# A nanobody on the β-strands of ApaG

The surface this nanobody covers on ApaG from *Vibrio atlanticus* consists mostly of β-strands. It offers backbone groups for hydrogen bonding, nonpolar side chains for packing, and a scattering of charges.

Target sequence: MDISTPCIKCQVHSKYIEEQSEPSKNRYVFAYIITIKNLSKTTVQLMSRSWLITDSNGKQLTIEGDGVVGQQPVIEANDEYTYTSGTVIETPVGVMQGHYVMTDHKGIDFITEVDPFRLAIPNILN

Starting nanobody (VHH): EVQLVESGGGLVQPGRSLTLSCAASGFTVSDYVMGWYRQAPGKQRELVAAIFGSSTAYIDSVRGRFTISRDNAKNSIYLQMNSLRPEDTALYYCARIRGNADPPLGVDYWGQGTQVTVSS

The two are predicted to dock like this:
Amino acid sequence: MDISTPCIKCQVHSKYIEEQSEPSKNRYVFAYIITIKNLSKTTVQLMSRSWLITDSNGKQLTIEGDGVVGQQPVIEANDEYTYTSGTVIETPVGVMQGHYVMTDHKGIDFITEVDPFRLAIPNILN
Amino acid sequence: EVQLVESGGGLVQPGRSLTLSCAASGFTVSDYVMGWYRQAPGKQRELVAAIFGSSTAYIDSVRGRFTISRDNAKNSIYLQMNSLRPEDTALYYCARIRGNADPPLGVDYWGQGTQVTVSS
């Protein structure tokens, strides 16, 4: 059966933050809202995150650190955790992807991948 | 009255190491996102590394070779640069970055810069 237990699902929504952006200086700010759903029957804890951000010019930035938004949330069985954070890219379109390091109820670390998600200003035709 | 004073630049041979320092005054470095930028001749200033709380960010070309760190007691940040290459030649700037978003949003204050030259 599944050897990558626990079962975690991530949903992501991103939003362009126009009032913090300066397109004339190649500065495009996005918020992203992530919901981490624990579909397992046991508790997990988020320990750290790793992000890869790629802009339309192929420039890449790697971000790593403990927790998310200053927290290492404990997510009970069949519960979820939602948080909002932000990022800046130098192009109006980019992609963000990465993973969380989490622990299961036995204290054993595991990886939860976050599928690539698009960062784009509104009304992009490409 | 915010001041950022860089030091530690110099001329070094490829493969060698340097440590850059940035002493801050007028604010507490641990309250802000702090970073190192560099500007090579004929190029735009680019982020190299940033530090905020327990989080760090690096551009791909330096990841694994450069390490940013913070010393709260000295109100300073550092950039340890290992395995230096000719393409690392640039004027390096300490920066206080606007806001506390992850990653950096923009620069509030720049230092004067310290030159790093990697040449045989």

All structures here are computed, and every verdict on binding is a prediction drawn from a modelled interface, with nothing measured. Residues are numbered sequentially along each chain, without an antibody numbering scheme.

At the start, binder T56, Y58 and D60 pair backbone to backbone with target E64, T62 and Q60, laying CDR2 and the adjoining framework along a target strand. Framework residues E46 and R63 form salt bridges with target K59 and E64, while CDR3 reaches target R27, V29, R49, I63 and T87. Each trial edits the working design, meaning the best so far, and is compared with it.

## CDR2 and the paired strand

The edit S54→T is predicted to be harmless, with no clear gain. Like serine, threonine rests against target D66 and hydrogen bonds to its backbone, presumably because the small hydroxyl-bearing side chain is preserved. Elsewhere, binder A57, A101 and D102 pick up contacts with target L61, G86 and Y32 respectively, to no evident benefit. The working design keeps S54.

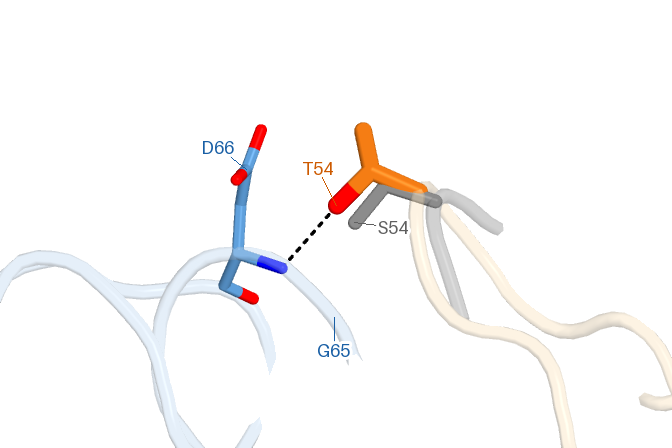
S54→T beside target G65 and D66, with the old side chain in gray, the new one in orange and target residues in blue. Here and below, any dashes link polar atoms that lie close in one sampled model; a bond that most other predictions lack is treated as absent in the text.

With S55→L, predicted binding is much weaker. The binder's serine hydrogen bonds to target R49, which a leucine side chain cannot do, and the edited binder has no reliable placement. Putting nonpolar bulk beside a charged group is a plausible cause.

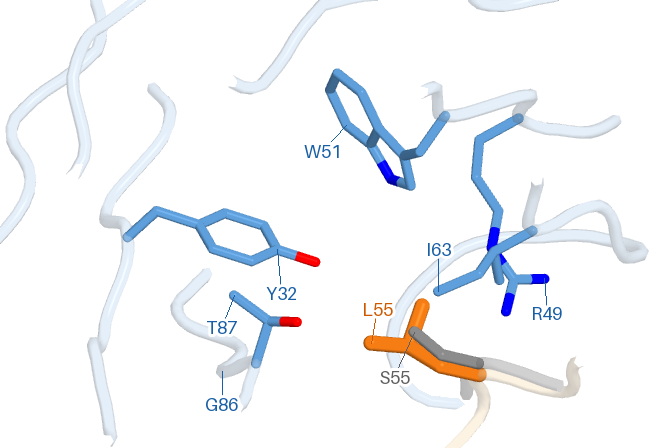
S55→L with target Y32, R49, W51, I63, G86 and T87, the old binder laid onto the new pose.

I59→A is predicted to be very harmful. Binder I59 only grazes target Q60 and L61, yet shortening it leaves the binding mode uncertain. Such light contacts do not explain the loss.

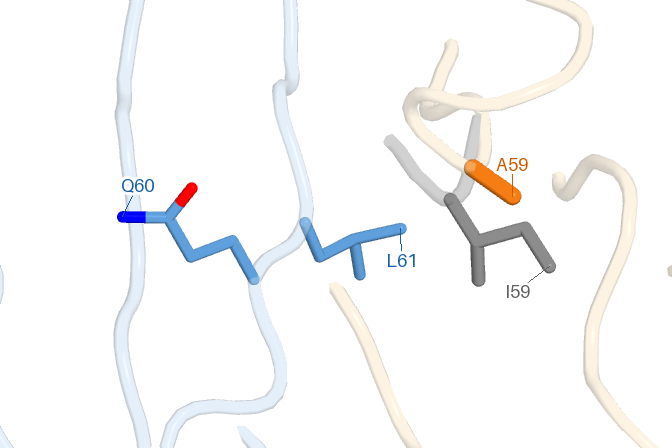
I59→A beside target Q60 and L61.

A57→Q makes predicted binding far weaker. The binder's alanine sits against target I63, between two residues engaged in backbone pairing, and no convincing complex emerges with glutamine. A longer, polar side chain may not fit where the chains run so close.

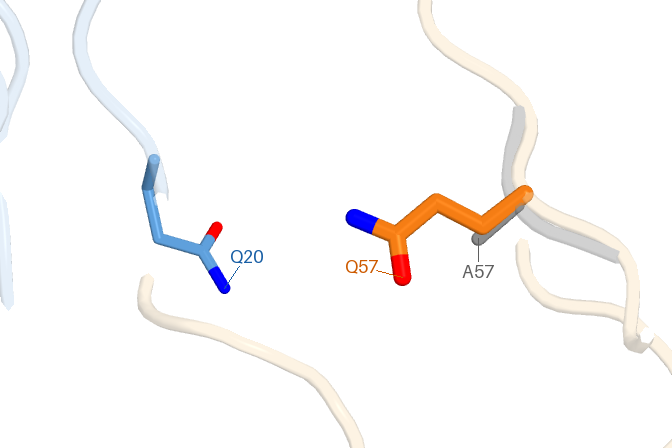
A57→Q with target Q20, the old binder superposed on the new pose.

## The CDR3 and CDR2 contacts at target V29 and D66

Predicted binding is much weaker after L105→E. In CDR3, L105 lies against target V29 while its backbone hydrogen bonds to target R27. Glutamate might seem a partner for that arginine, but it yields no dependable pose, suggesting that a carboxylate is a poor substitute for nonpolar packing here.

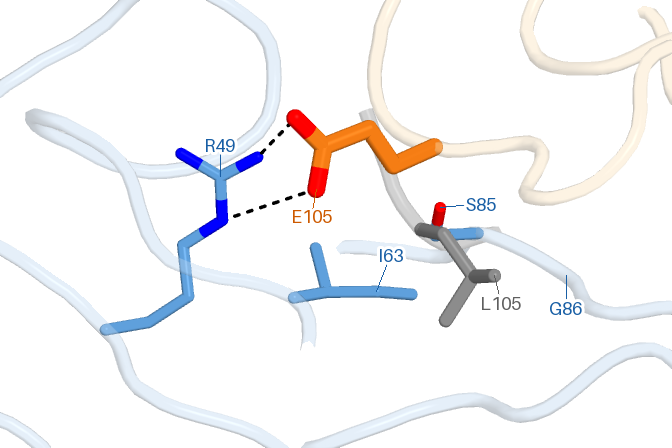
L105→E with target R49, I63, S85 and G86, the old binder overlaid on the new pose.

S54→R is predicted to be strongly harmful. The serine's hydrogen bond goes to the backbone of target D66, so the acidic side chain of that residue is no guarantee of a home for arginine. The binder's position becomes unclear, possibly because arginine is too long for this close contact.

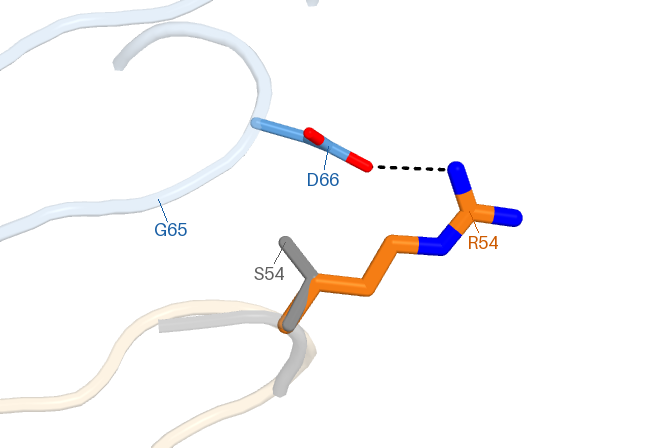
S54→R beside target G65 and D66.

For S54→Q, predicted binding is again far weaker. Glutamine is neutral and can form hydrogen bonds, yet no trustworthy arrangement replaces the serine's contact with target D66. Taken with threonine and arginine, this points to size or hydroxyl placement more than charge.

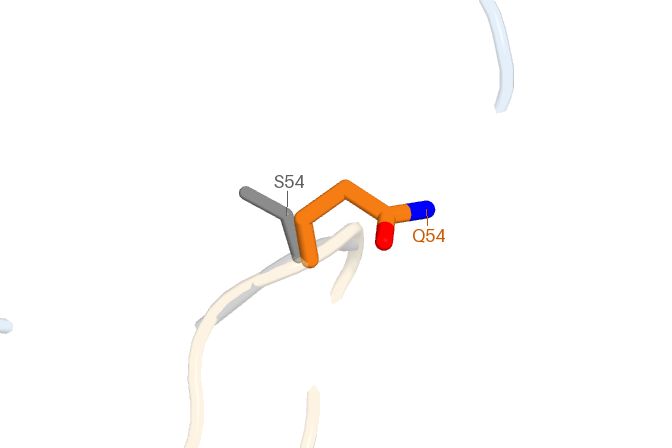
S54→Q with the old binder laid onto the new pose and no target residue near enough to draw.

L105→V leaves predicted binding essentially unchanged. Valine gives up the leucine's contacts with target R27 and V29 and settles against target V88, while the backbone of binder D102 gains hydrogen bonds to target Y32 and G86. A smaller nonpolar residue apparently finds an equivalent fit, and the working design retains L105.

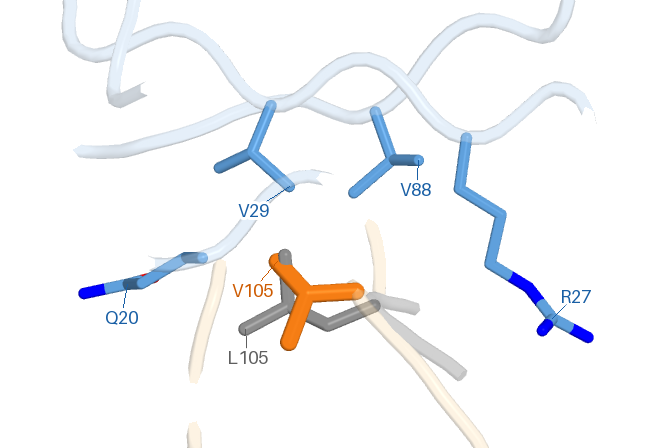
L105→V among target Q20, R27, V29 and V88.

The edit L105→D is predicted to be very harmful. Where leucine meets target V29 and R27, aspartate leaves the binder without a well-defined pose. Since the similarly sized valine is tolerated and glutamate is not, negative charge or polarity is a likelier cause than length.

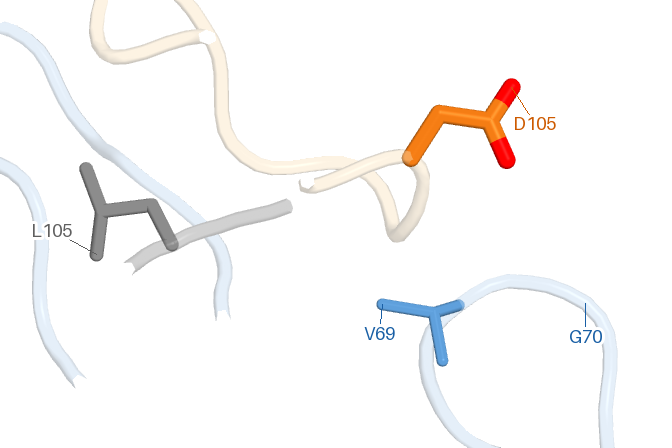
L105→D with target V69 and G70, the old binder superposed on the new pose.

## The charged residues of CDR3

D102→S gives much weaker predicted binding. Binder D102 forms a salt bridge with target R49, and with neutral serine the complex cannot be placed with confidence. Alongside the S55 trial, this suggests that R49 is an anchor served by both loops.

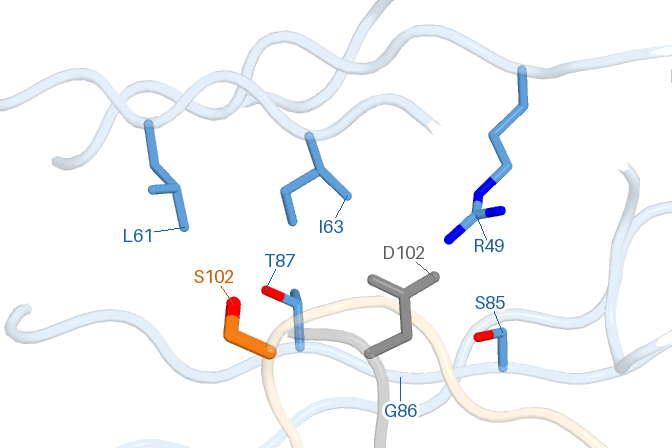
D102→S among target R49, L61, I63, S85, G86 and T87.

R98→Y is predicted to be highly harmful. Binder R98 has no consistent partner on the target, so lost contacts do not account for the uncertain pose with tyrosine. An effect on the shape of CDR3 is possible. The working design is still the starting sequence.

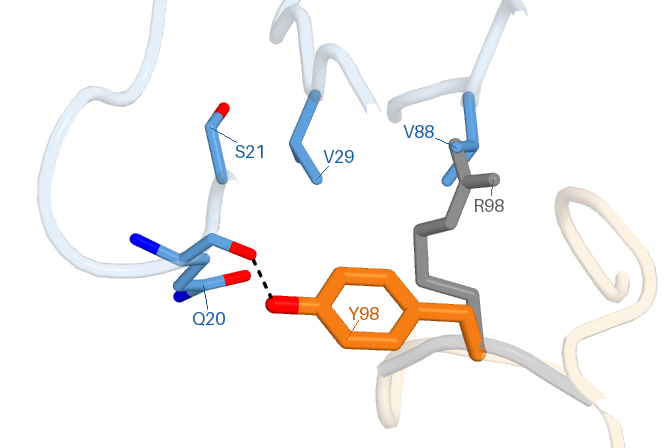
R98→Y with target Q20, S21, V29 and V88, the old binder overlaid on the new pose.

## Both loops across the strand surface

With F52→R + P103→F, predicted binding is much stronger. Binder P103 lies against target I63 and T87, whereas phenylalanine spreads over target V29, G86, T87 and V88. In CDR2, F52 only brushes target R49 and I63, and its arginine replacement holds no lasting contact.

Because glycine has no side chain, target G86 may leave a shallow space that a larger nonpolar residue can cover. That makes position 103 an attractive explanation, but neither edit is tested alone, so the gain belongs to the pair. Both enter the working design.

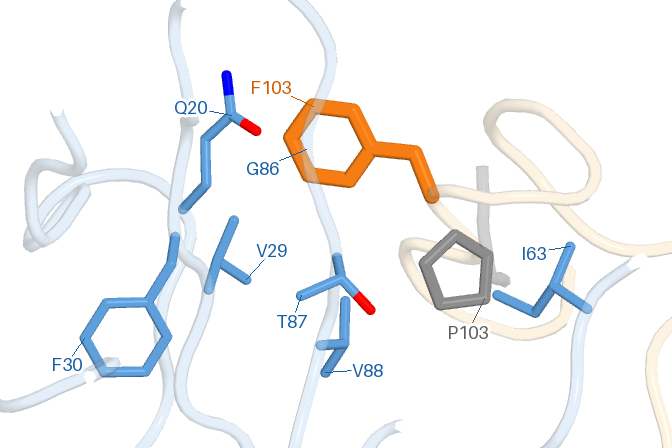
P103→F among target Q20, V29, F30, I63, G86, T87 and V88.

S54→A + L105→E is predicted to be severely harmful. In the working design, S54 hydrogen bonds to the backbone of target D66 and the L105 backbone bonds to target R27. After the edits, no reliable pose remains. Alanine removes the hydroxyl, but the glutamate was already unfavorable by itself in the starting design, so the cost of alanine is unknown.

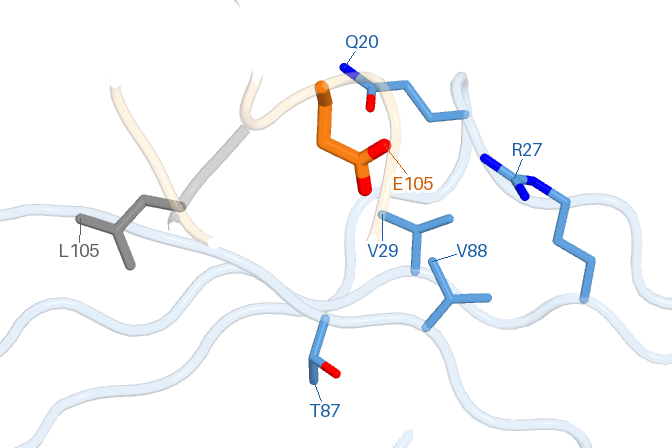
L105→E with target Q20, R27, V29, T87 and V88, the old binder laid onto the new pose.

Predicted binding is far weaker for A57→L + D102→Y. Binder A57 now nestles against target L61 and I63, while binder D102 combines its salt bridge to target R49 with a backbone hydrogen bond to target T87. The edited binder has no clear placement. Crowding at 57 and loss of charge at 102 both fit earlier trials, and this pair cannot separate them. Neither edit is kept.

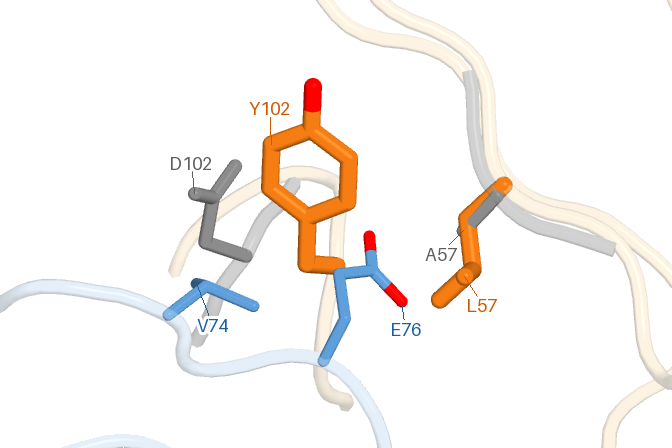
A57→L + D102→Y with target V74 and E76, the old binder superposed on the new pose.

## The surfaces around target G86 and D66

F103→L is predicted to be helpful. Leucine stays on target G86 and T87 but gives up the ring's contacts with V29 and V88, and binder D102 gains packing against target I63. Covering more of the target is evidently not the whole story, and an aliphatic side chain may simply sit more comfortably than a rigid ring. L103 is carried forward.

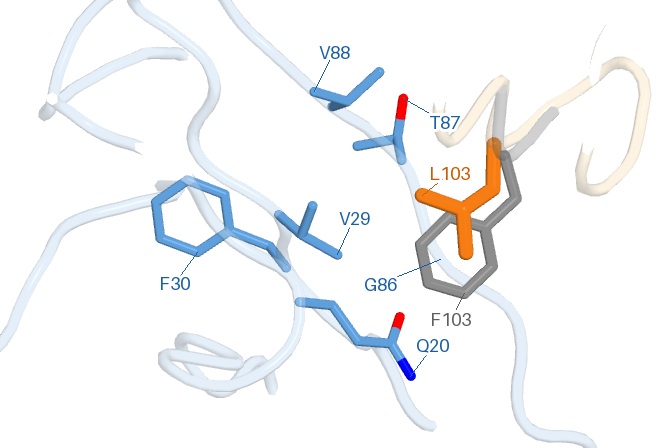
F103→L among target Q20, V29, F30, G86, T87 and V88.

P104→M makes predicted binding stronger. Proline only skims target V88, and methionine is just as lightly engaged with target L61 and V88, while binder D102 loses its packing on target I63. The contacts offer no clear reason for the gain, although removing proline may let CDR3 relax. M104 joins the working design.

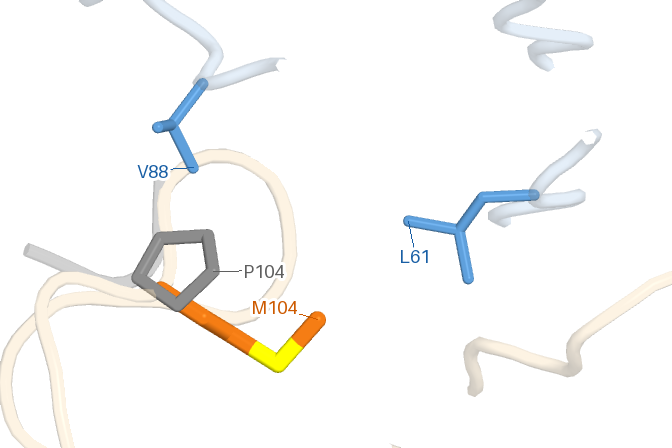
P104→M beside target L61 and V88.

S54→H is predicted to be very harmful and is not kept. The serine still lies against target D66 and bonds to its backbone, whereas histidine leaves the binding mode in doubt. As with arginine and glutamine, the side chain is probably too large to reproduce that short-range interaction.

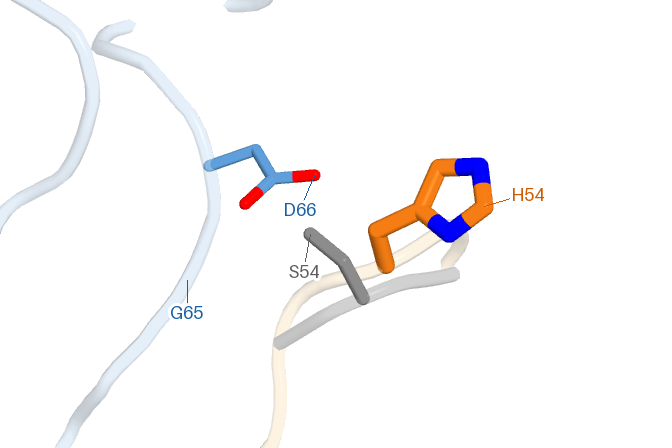
S54→H beside target G65 and D66.

After L103→M, predicted binding is slightly stronger. With M104 as its neighbor, binder L103 touches target G86, T87 and V88. Methionine keeps G86 and T87 and reaches V29 in place of V88. Its flexible, unbranched chain may follow this surface a little better, and the edit is kept.

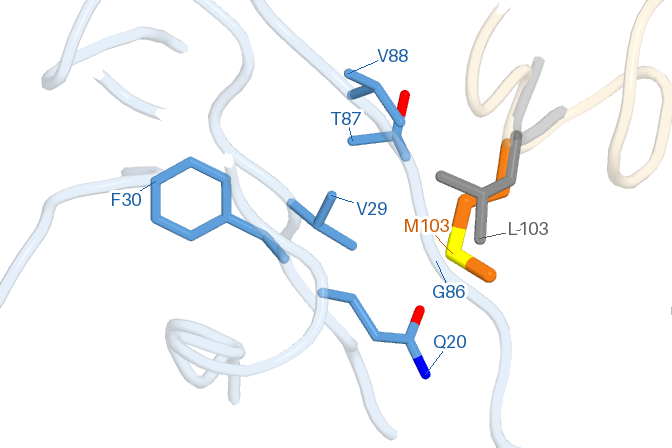
L103→M among target Q20, V29, F30, G86, T87 and V88.

## The interface as a whole

The best design overall carries F52→R + P103→M + P104→M. Its interface is modelled with confidence, and its predicted binding is much stronger than that of the starting nanobody.

Final sequence: EVQLVESGGGLVQPGRSLTLSCAASGFTVSDYVMGWYRQAPGKQRELVAAIRGSSTAYIDSVRGRFTISRDNAKNSIYLQMNSLRPEDTALYYCARIRGNADMMLGVDYWGQGTQVTVSS

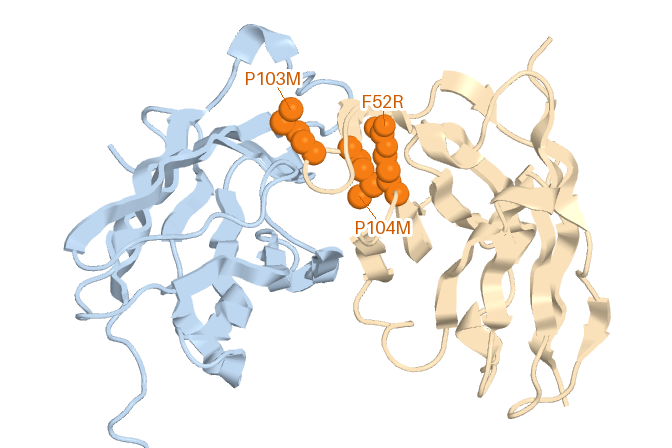
The whole final complex, with the target in pale blue, the binder in pale orange and the side chains that differ from the start as orange spheres.

The predictions favor a binder that pairs its backbone at T56, Y58 and D60 with target E64, T62 and Q60, with framework R63 bridging to E64. These binder positions are never edited, so their role rests on the modelled structures alone. Beside them, the preference is for small side chains: serine or threonine at 54 against target D66, serine at 55 toward target R49, and alanine at 57 by target L61. Every substantially larger replacement tried at these sites comes with much weaker predicted binding.

In CDR3, the predictions favor aspartate at 102 for the salt bridge to target R49, followed by a nonpolar stretch. Position 103 does best with methionine, narrowly ahead of leucine, over target G86 and T87. Methionine is preferred to proline at 104, and either leucine or valine suits 105, near target V29 and V88.

The predictions argue against acidic residues at 105, removing the charge at 102, and assuming that a residue with little contact is free to change. Binder I59 and R98 are both favored over the one replacement tried for each, even though R98 ends up close to the like charge of target R27.